Side-chain swaps in a minibinder against a Salmonella enterica cytoplasmic protein

The target was a cytoplasmic protein from Salmonella enterica.

Target sequence: MCRGLQEQGDDLTLPRAIDYYATLPTEVAARDLAQDIAALPYGITLVSIRMNDPQQGFMASFISTDAPQQWHMTEITCQLTDLAEKHGGSFDGWGAPVVQA

Starting binder sequence: SPLAQDRIAGFPFTLNPDYEATATIVLRKDGTLTVKITVFDKKTGKTEEVTVEVPLPREQVEAVARELERRFPGRVSAEQLERRMRRLLAQ

Nothing was assayed; every structure and every effect on binding was predicted by a model.

1. The first design combined G10E and R84Q. The binder's Gly10, in strand 1, had paired backbones with target Trp94, while Arg84, in helix 2, lay against target Asp92 and hydrogen-bonded to its backbone. Computationally, this binder compared favorably with the start and became the working design. In a shifted pose, these bonds survived and Glu10 rested against target Met1 and Trp94. That added surface may have helped, although neither swap was tested alone.

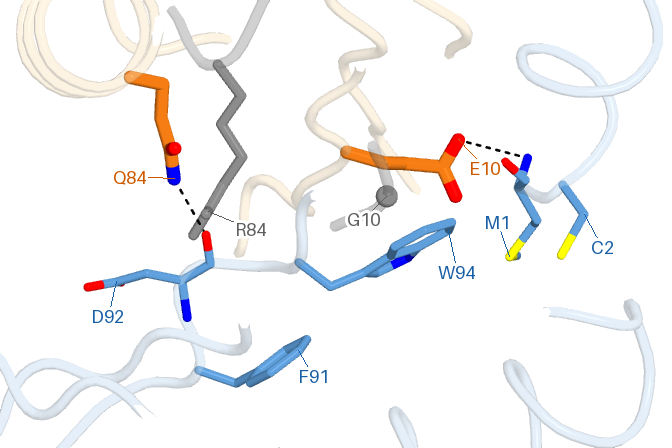
G10E and R84Q with target Met1, Cys2, Phe91, Asp92 and Trp94, showing old side chains in gray, new ones in orange and target residues in blue. In every panel, a dashed line is a polar contact in that particular model; the text follows the consensus of the predictions, so the two can differ.

2. E10R reversed the charge of the glutamate lying against target Met1 and Trp94. The swap weakened predicted binding and was dropped. Arg10 kept the backbone bond and the Met1 contact but no longer packed against Trp94. A positive charge may have been less suitable so near the target's amino terminus.

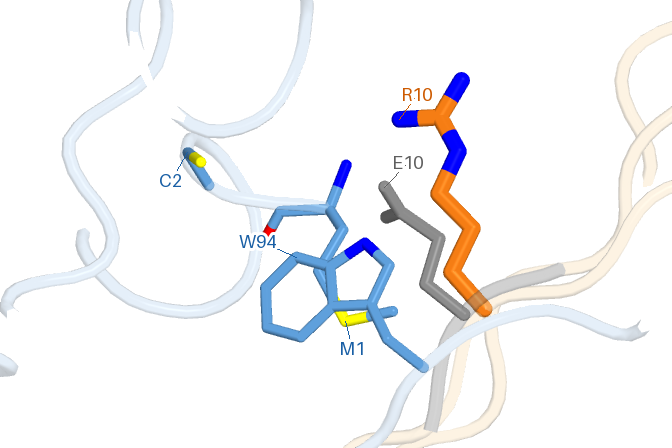
E10R with target Met1, Cys2 and Trp94.

3. I8K was paired with E79H. The binder's Ile8 had touched target Gly4, Leu5 and Ala96 from strand 1, while Glu79 in helix 2 had no lasting contact. With these swaps, affinity was expected to fall, so the working design stood. The pose moved, and Lys8 kept its backbone bond to Ala96 but packed against target Trp94 instead. A charged side chain probably suited this nonpolar patch poorly.

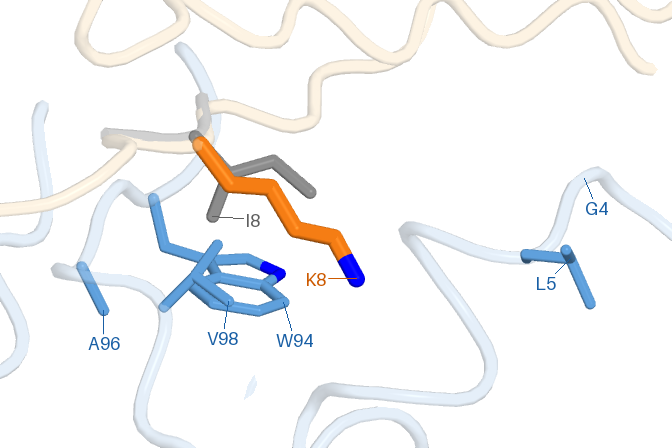
I8K with target Gly4, Leu5, Trp94, Ala96 and Val98.

4. K36V and Q84L came next. The binder's Lys36, in strand 3, had formed a salt bridge with target Glu7 near the like-charged Arg3, and Gln84 had bonded to the backbone of target Asp92. The modelled interaction lost much strength against the working design. Neither nonpolar replacement could sustain those bonds, and new links from binder Arg87 to target Thr23 and Asp92 apparently did not compensate.

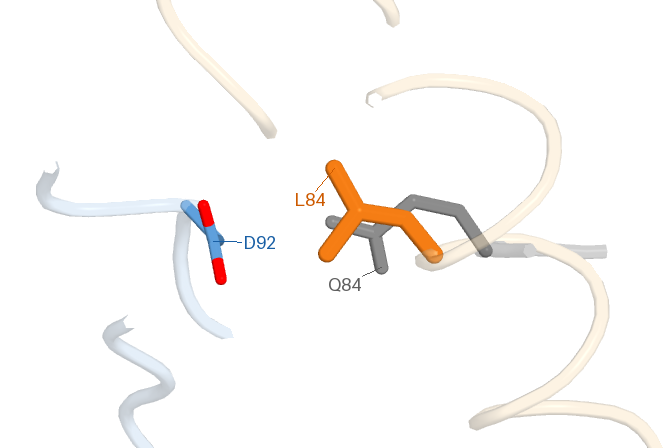
Q84L with target Asp92.

5. I8Q and K36R replaced the isoleucine against target Gly4, Leu5 and Ala96 and the lysine paired with target Glu7. In the computation, this design bound far less favorably than the working design. Arg36 preserved the salt bridge, and the binder's Gln8 even hydrogen-bonded to the Leu5 backbone, though it packed less against Ala96. The contacts hardly explained so large a loss; partly burying a polar amide may have been costly.

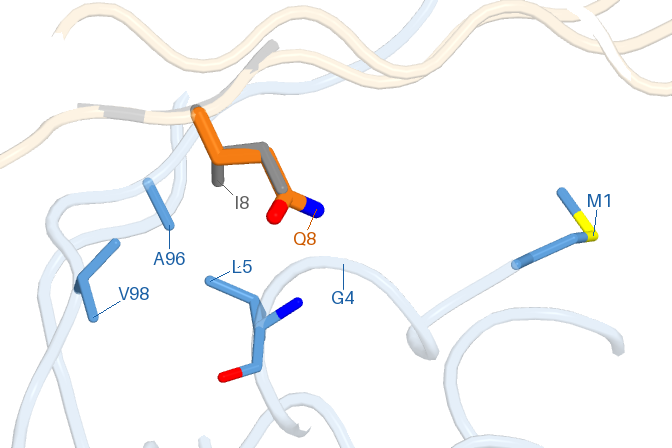
I8Q with target Met1, Gly4, Leu5, Ala96 and Val98.

6. F11Q replaced a strand 1 phenylalanine that only grazed target Asp92 and Gly93. The swap strengthened predicted binding and entered the working design. Gln11 settled against Asp92, and binder Ile8 regained contact with target Val98. A flexible polar side chain probably suited the aspartate better than a phenyl ring did.

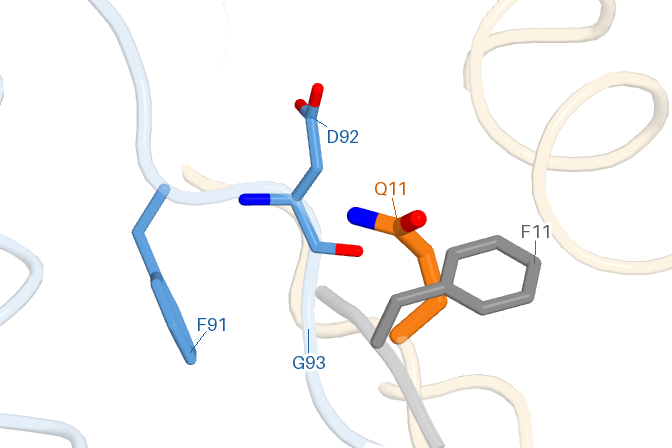
F11Q with target Phe91, Asp92 and Gly93.

7. This design carried D6E, E10R and Q84V. The binder's loop residue Asp6 had paired backbones with target Val98, while the Glu10 and Gln84 side chains had hydrogen-bonded to target Trp94 and Asp92, respectively. Affinity was predicted to drop below that of the working design. Glu6 behaved like the aspartate, but Arg10 and Val84 gave up the side-chain bonds, which likely outweighed new ones to target Phe91 and Glu85.

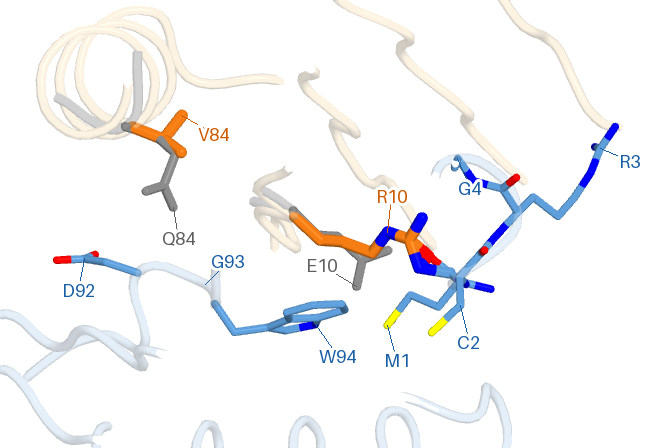
E10R and Q84V with target Met1, Cys2, Arg3, Gly4, Asp92, Gly93 and Trp94.

8. R7E was combined with E79L. The binder's Arg7, in strand 1, had brushed target Ala96, Pro97 and Val98, and Glu79 had just reached target Gln56. The computed interaction was far weaker than the working design's. The binder could not be placed reliably, and the light earlier contacts offered no clear explanation.

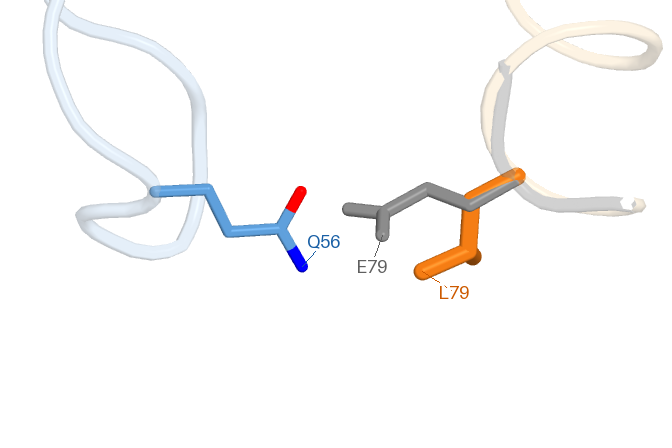
E79L with target Gln56, the variant laid onto the earlier design's pose.

9. I8N accompanied T14K. The binder's Ile8 had nestled against target Gly4, Leu5 and Val98, while loop residue Thr14 skimmed target Thr81 and Glu85. Computationally, this binder compared very unfavorably with the working design. Its position on the target was uncertain, so no new contacts could be read, but the result echoed the earlier polar swaps at position 8.

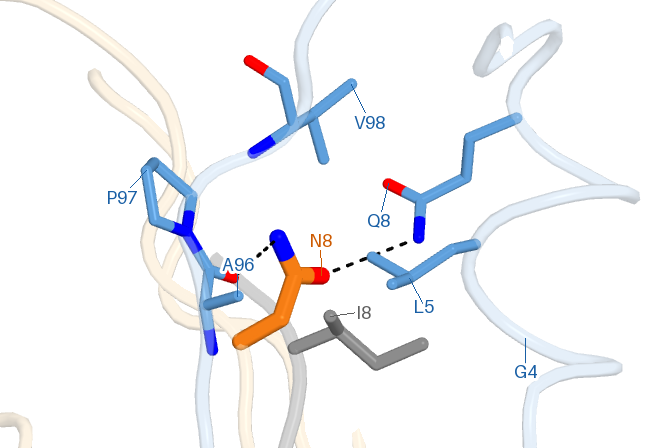
I8N with target Gly4, Leu5, Gln8, Ala96, Pro97 and Val98.

10. T14P and L15K altered the same binder loop, where Thr14 lightly met target Thr81 and Glu85 and Leu15 had no stable partner. The pair strengthened modelled binding and was carried forward. Lys15 formed a salt bridge with Glu85, and binder Gln11 gained a hydrogen bond to target Asp92. The charge pairing was a plausible cause, although Pro14, without a lasting contact itself, may have stiffened the loop.

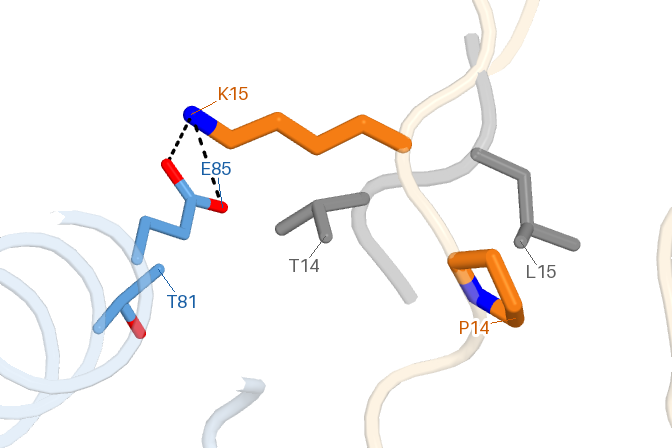
L15K and T14P with target Thr81 and Glu85.

11. Q11V and E79R replaced residues that now hydrogen-bonded to target Asp92 and Gln56, respectively. With both swaps, affinity was expected to fall sharply from that of the working design. Val11 and Arg79 scarcely reached those partners, and binder Gln80 and Arg87 also lost hydrogen bonds to Asp92. The polar network around that aspartate appeared to have loosened.

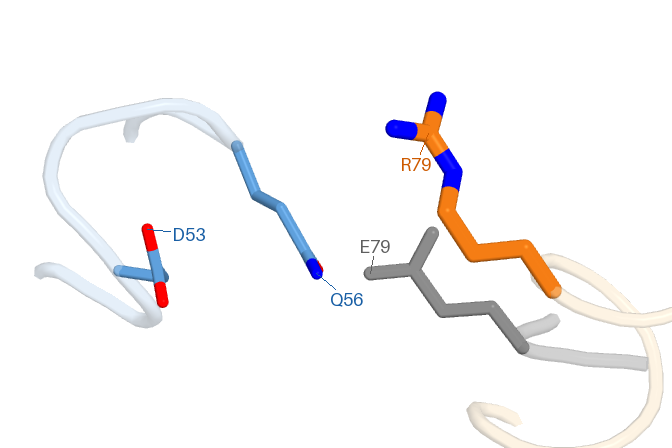
E79R with target Asp53 and Gln56.

12. E10V was tested with R83Y. The binder's Glu10 had hydrogen-bonded to target Trp94, and Arg83 in helix 2 had formed a salt bridge with target Asp92. The predicted interaction lost considerable strength against the working design. Val10 kept its packing and backbone pairing but not the side-chain bond, while Tyr83 disengaged. Binder Gln11 and Gln80 also lost their bonds to Asp92, again suggesting a disrupted network.

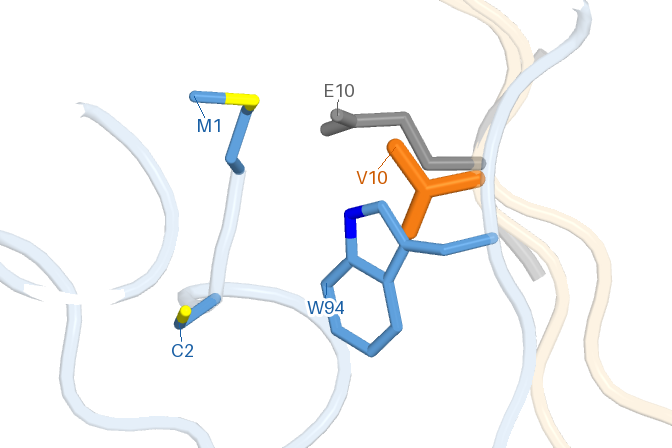
E10V with target Met1, Cys2 and Trp94.

13. E10L, T22W and E79T were made together. The binder's Glu10 and Glu79 had bonded to target Trp94 and Gln56, whereas Thr22 in strand 2 had no persistent contact. In the model, this design bound less favorably than the working design. Leu10 retained its packing, but Trp22 only brushed target Met1, as Thr79 did Gln56. The added nonpolar bulk seemingly could not replace the lost side-chain hydrogen bonds.

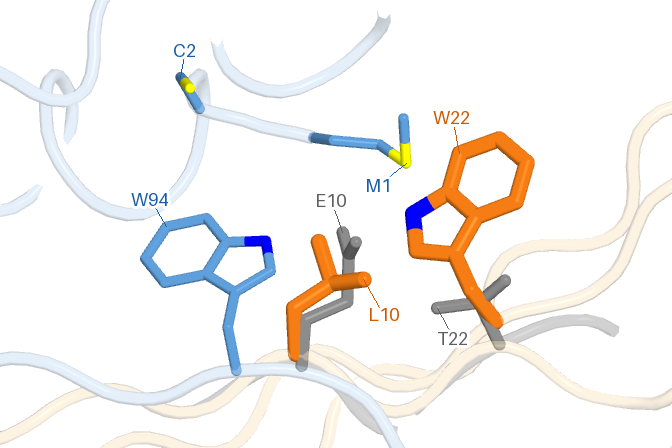
E10L and T22W with target Met1, Cys2 and Trp94.

14. A9G joined Q11V and Q84A. The binder's Ala9 had grazed target Trp94 and Gly95, and both glutamines had bonded to target Asp92. The swaps greatly weakened predicted binding and were discarded. Gly9 kept the same faint contacts, but Val11 and Ala84 made no bond to Asp92, and binder Arg87 lost its salt bridge there. Those losses were a likely cause, and glycine may also have destabilized strand 1.

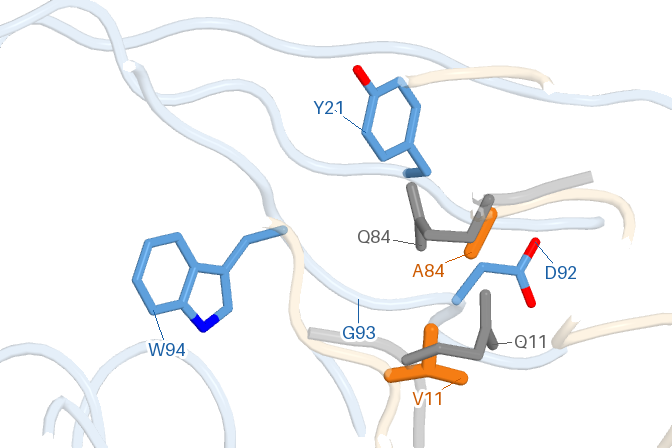
Q11V and Q84A with target Tyr21, Asp92, Gly93 and Trp94.

15. Q11H and T22K changed the strand 1 glutamine bonded to target Asp92 and the unengaged strand 2 threonine. Affinity was expected to decline relative to the working design. His11 bonded to the Asp92 backbone instead, binder Gln80 and Arg83 lost their bonds to that residue, and Lys22 just reached target Met1. Histidine perhaps lacked the geometry to support the network.

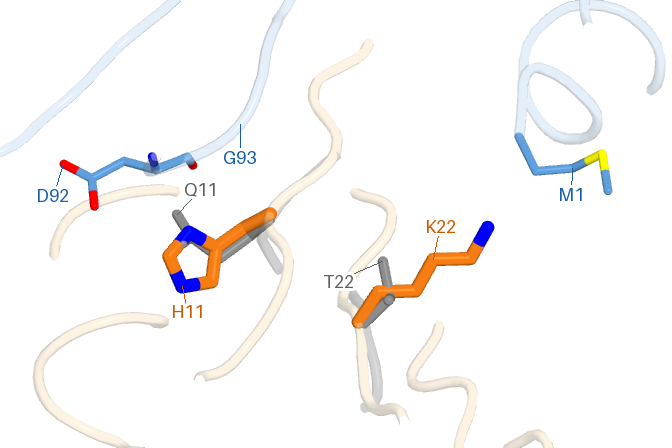
Q11H and T22K with target Met1, Asp92 and Gly93.

16. This design combined R7W, I8Y and E79Q. The binder's Arg7 had formed a salt bridge with target Asp19 and touched Pro97, Ile8 had lain against target Leu5 and Val98, and Glu79 had bonded to target Gln56. The modelled interaction gained strength over the working design, and the swaps were kept. Trp7 covered target Ala96 and Pro97, Tyr8 spanned target Gly4, Leu5 and Trp94, and Gln79 stayed against Gln56 without the hydrogen bond. Broader aromatic packing may have outweighed the lost polar contacts, though no single swap could be credited.

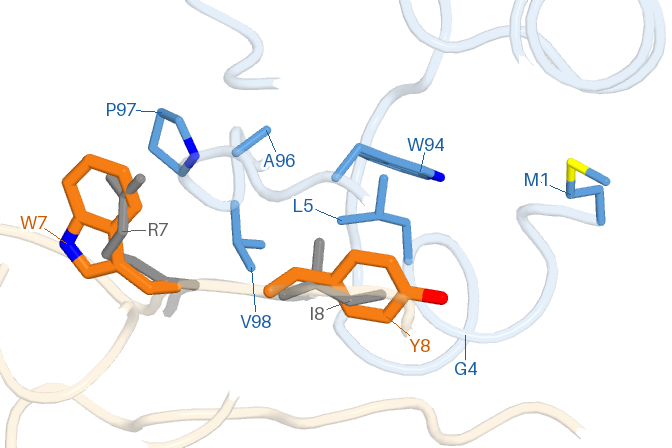
I8Y and R7W with target Met1, Gly4, Leu5, Trp94, Ala96, Pro97 and Val98.

Design 16 was the best overall, with a confidently modelled interface and far better predicted binding than the start. It carried R7W, I8Y, G10E, F11Q, T14P, L15K, E79Q and R84Q.

Final binder sequence: SPLAQDWYAEQPFPKNPDYEATATIVLRKDGTLTVKITVFDKKTGKTEEVTVEVPLPREQVEAVARELERRFPGRVSAQQLERQMRRLLAQ

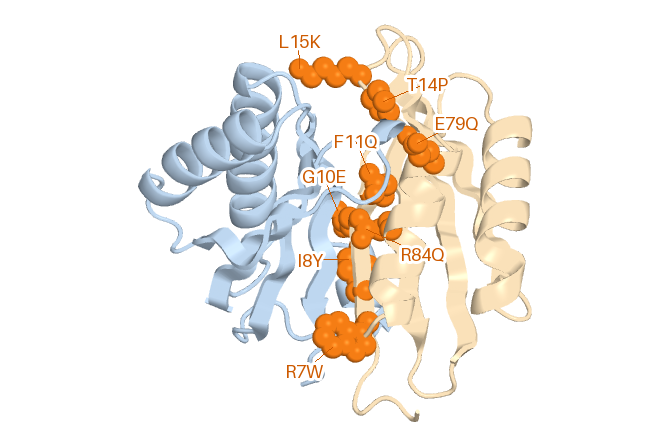
The whole final complex, with the target in pale blue, the binder in pale orange and side chains that differ from the start as orange spheres.

The predictions favored a binder whose positions 6, 8 and 10 paired backbones with target Val98, Ala96 and Trp94. Along that stretch, they preferred aromatic side chains at 7 and 8, introduced together, and a glutamate at 10 that could both pack and hydrogen-bond. Around target Asp92, they favored a polar cluster of binder Gln11, Gln80, Arg83, Gln84 and Arg87. Lysines at binder positions 15 and 36 added salt bridges to target Glu85 and Glu7.

Most swaps were tested in combination, so individual effects remained inferences. Within that limit, the predictions argued against lysine or an amide at binder position 8, arginine or aliphatic residues at 10, and nonpolar or aromatic replacements at 11, 83 and 84 that stripped bonds from target Asp92.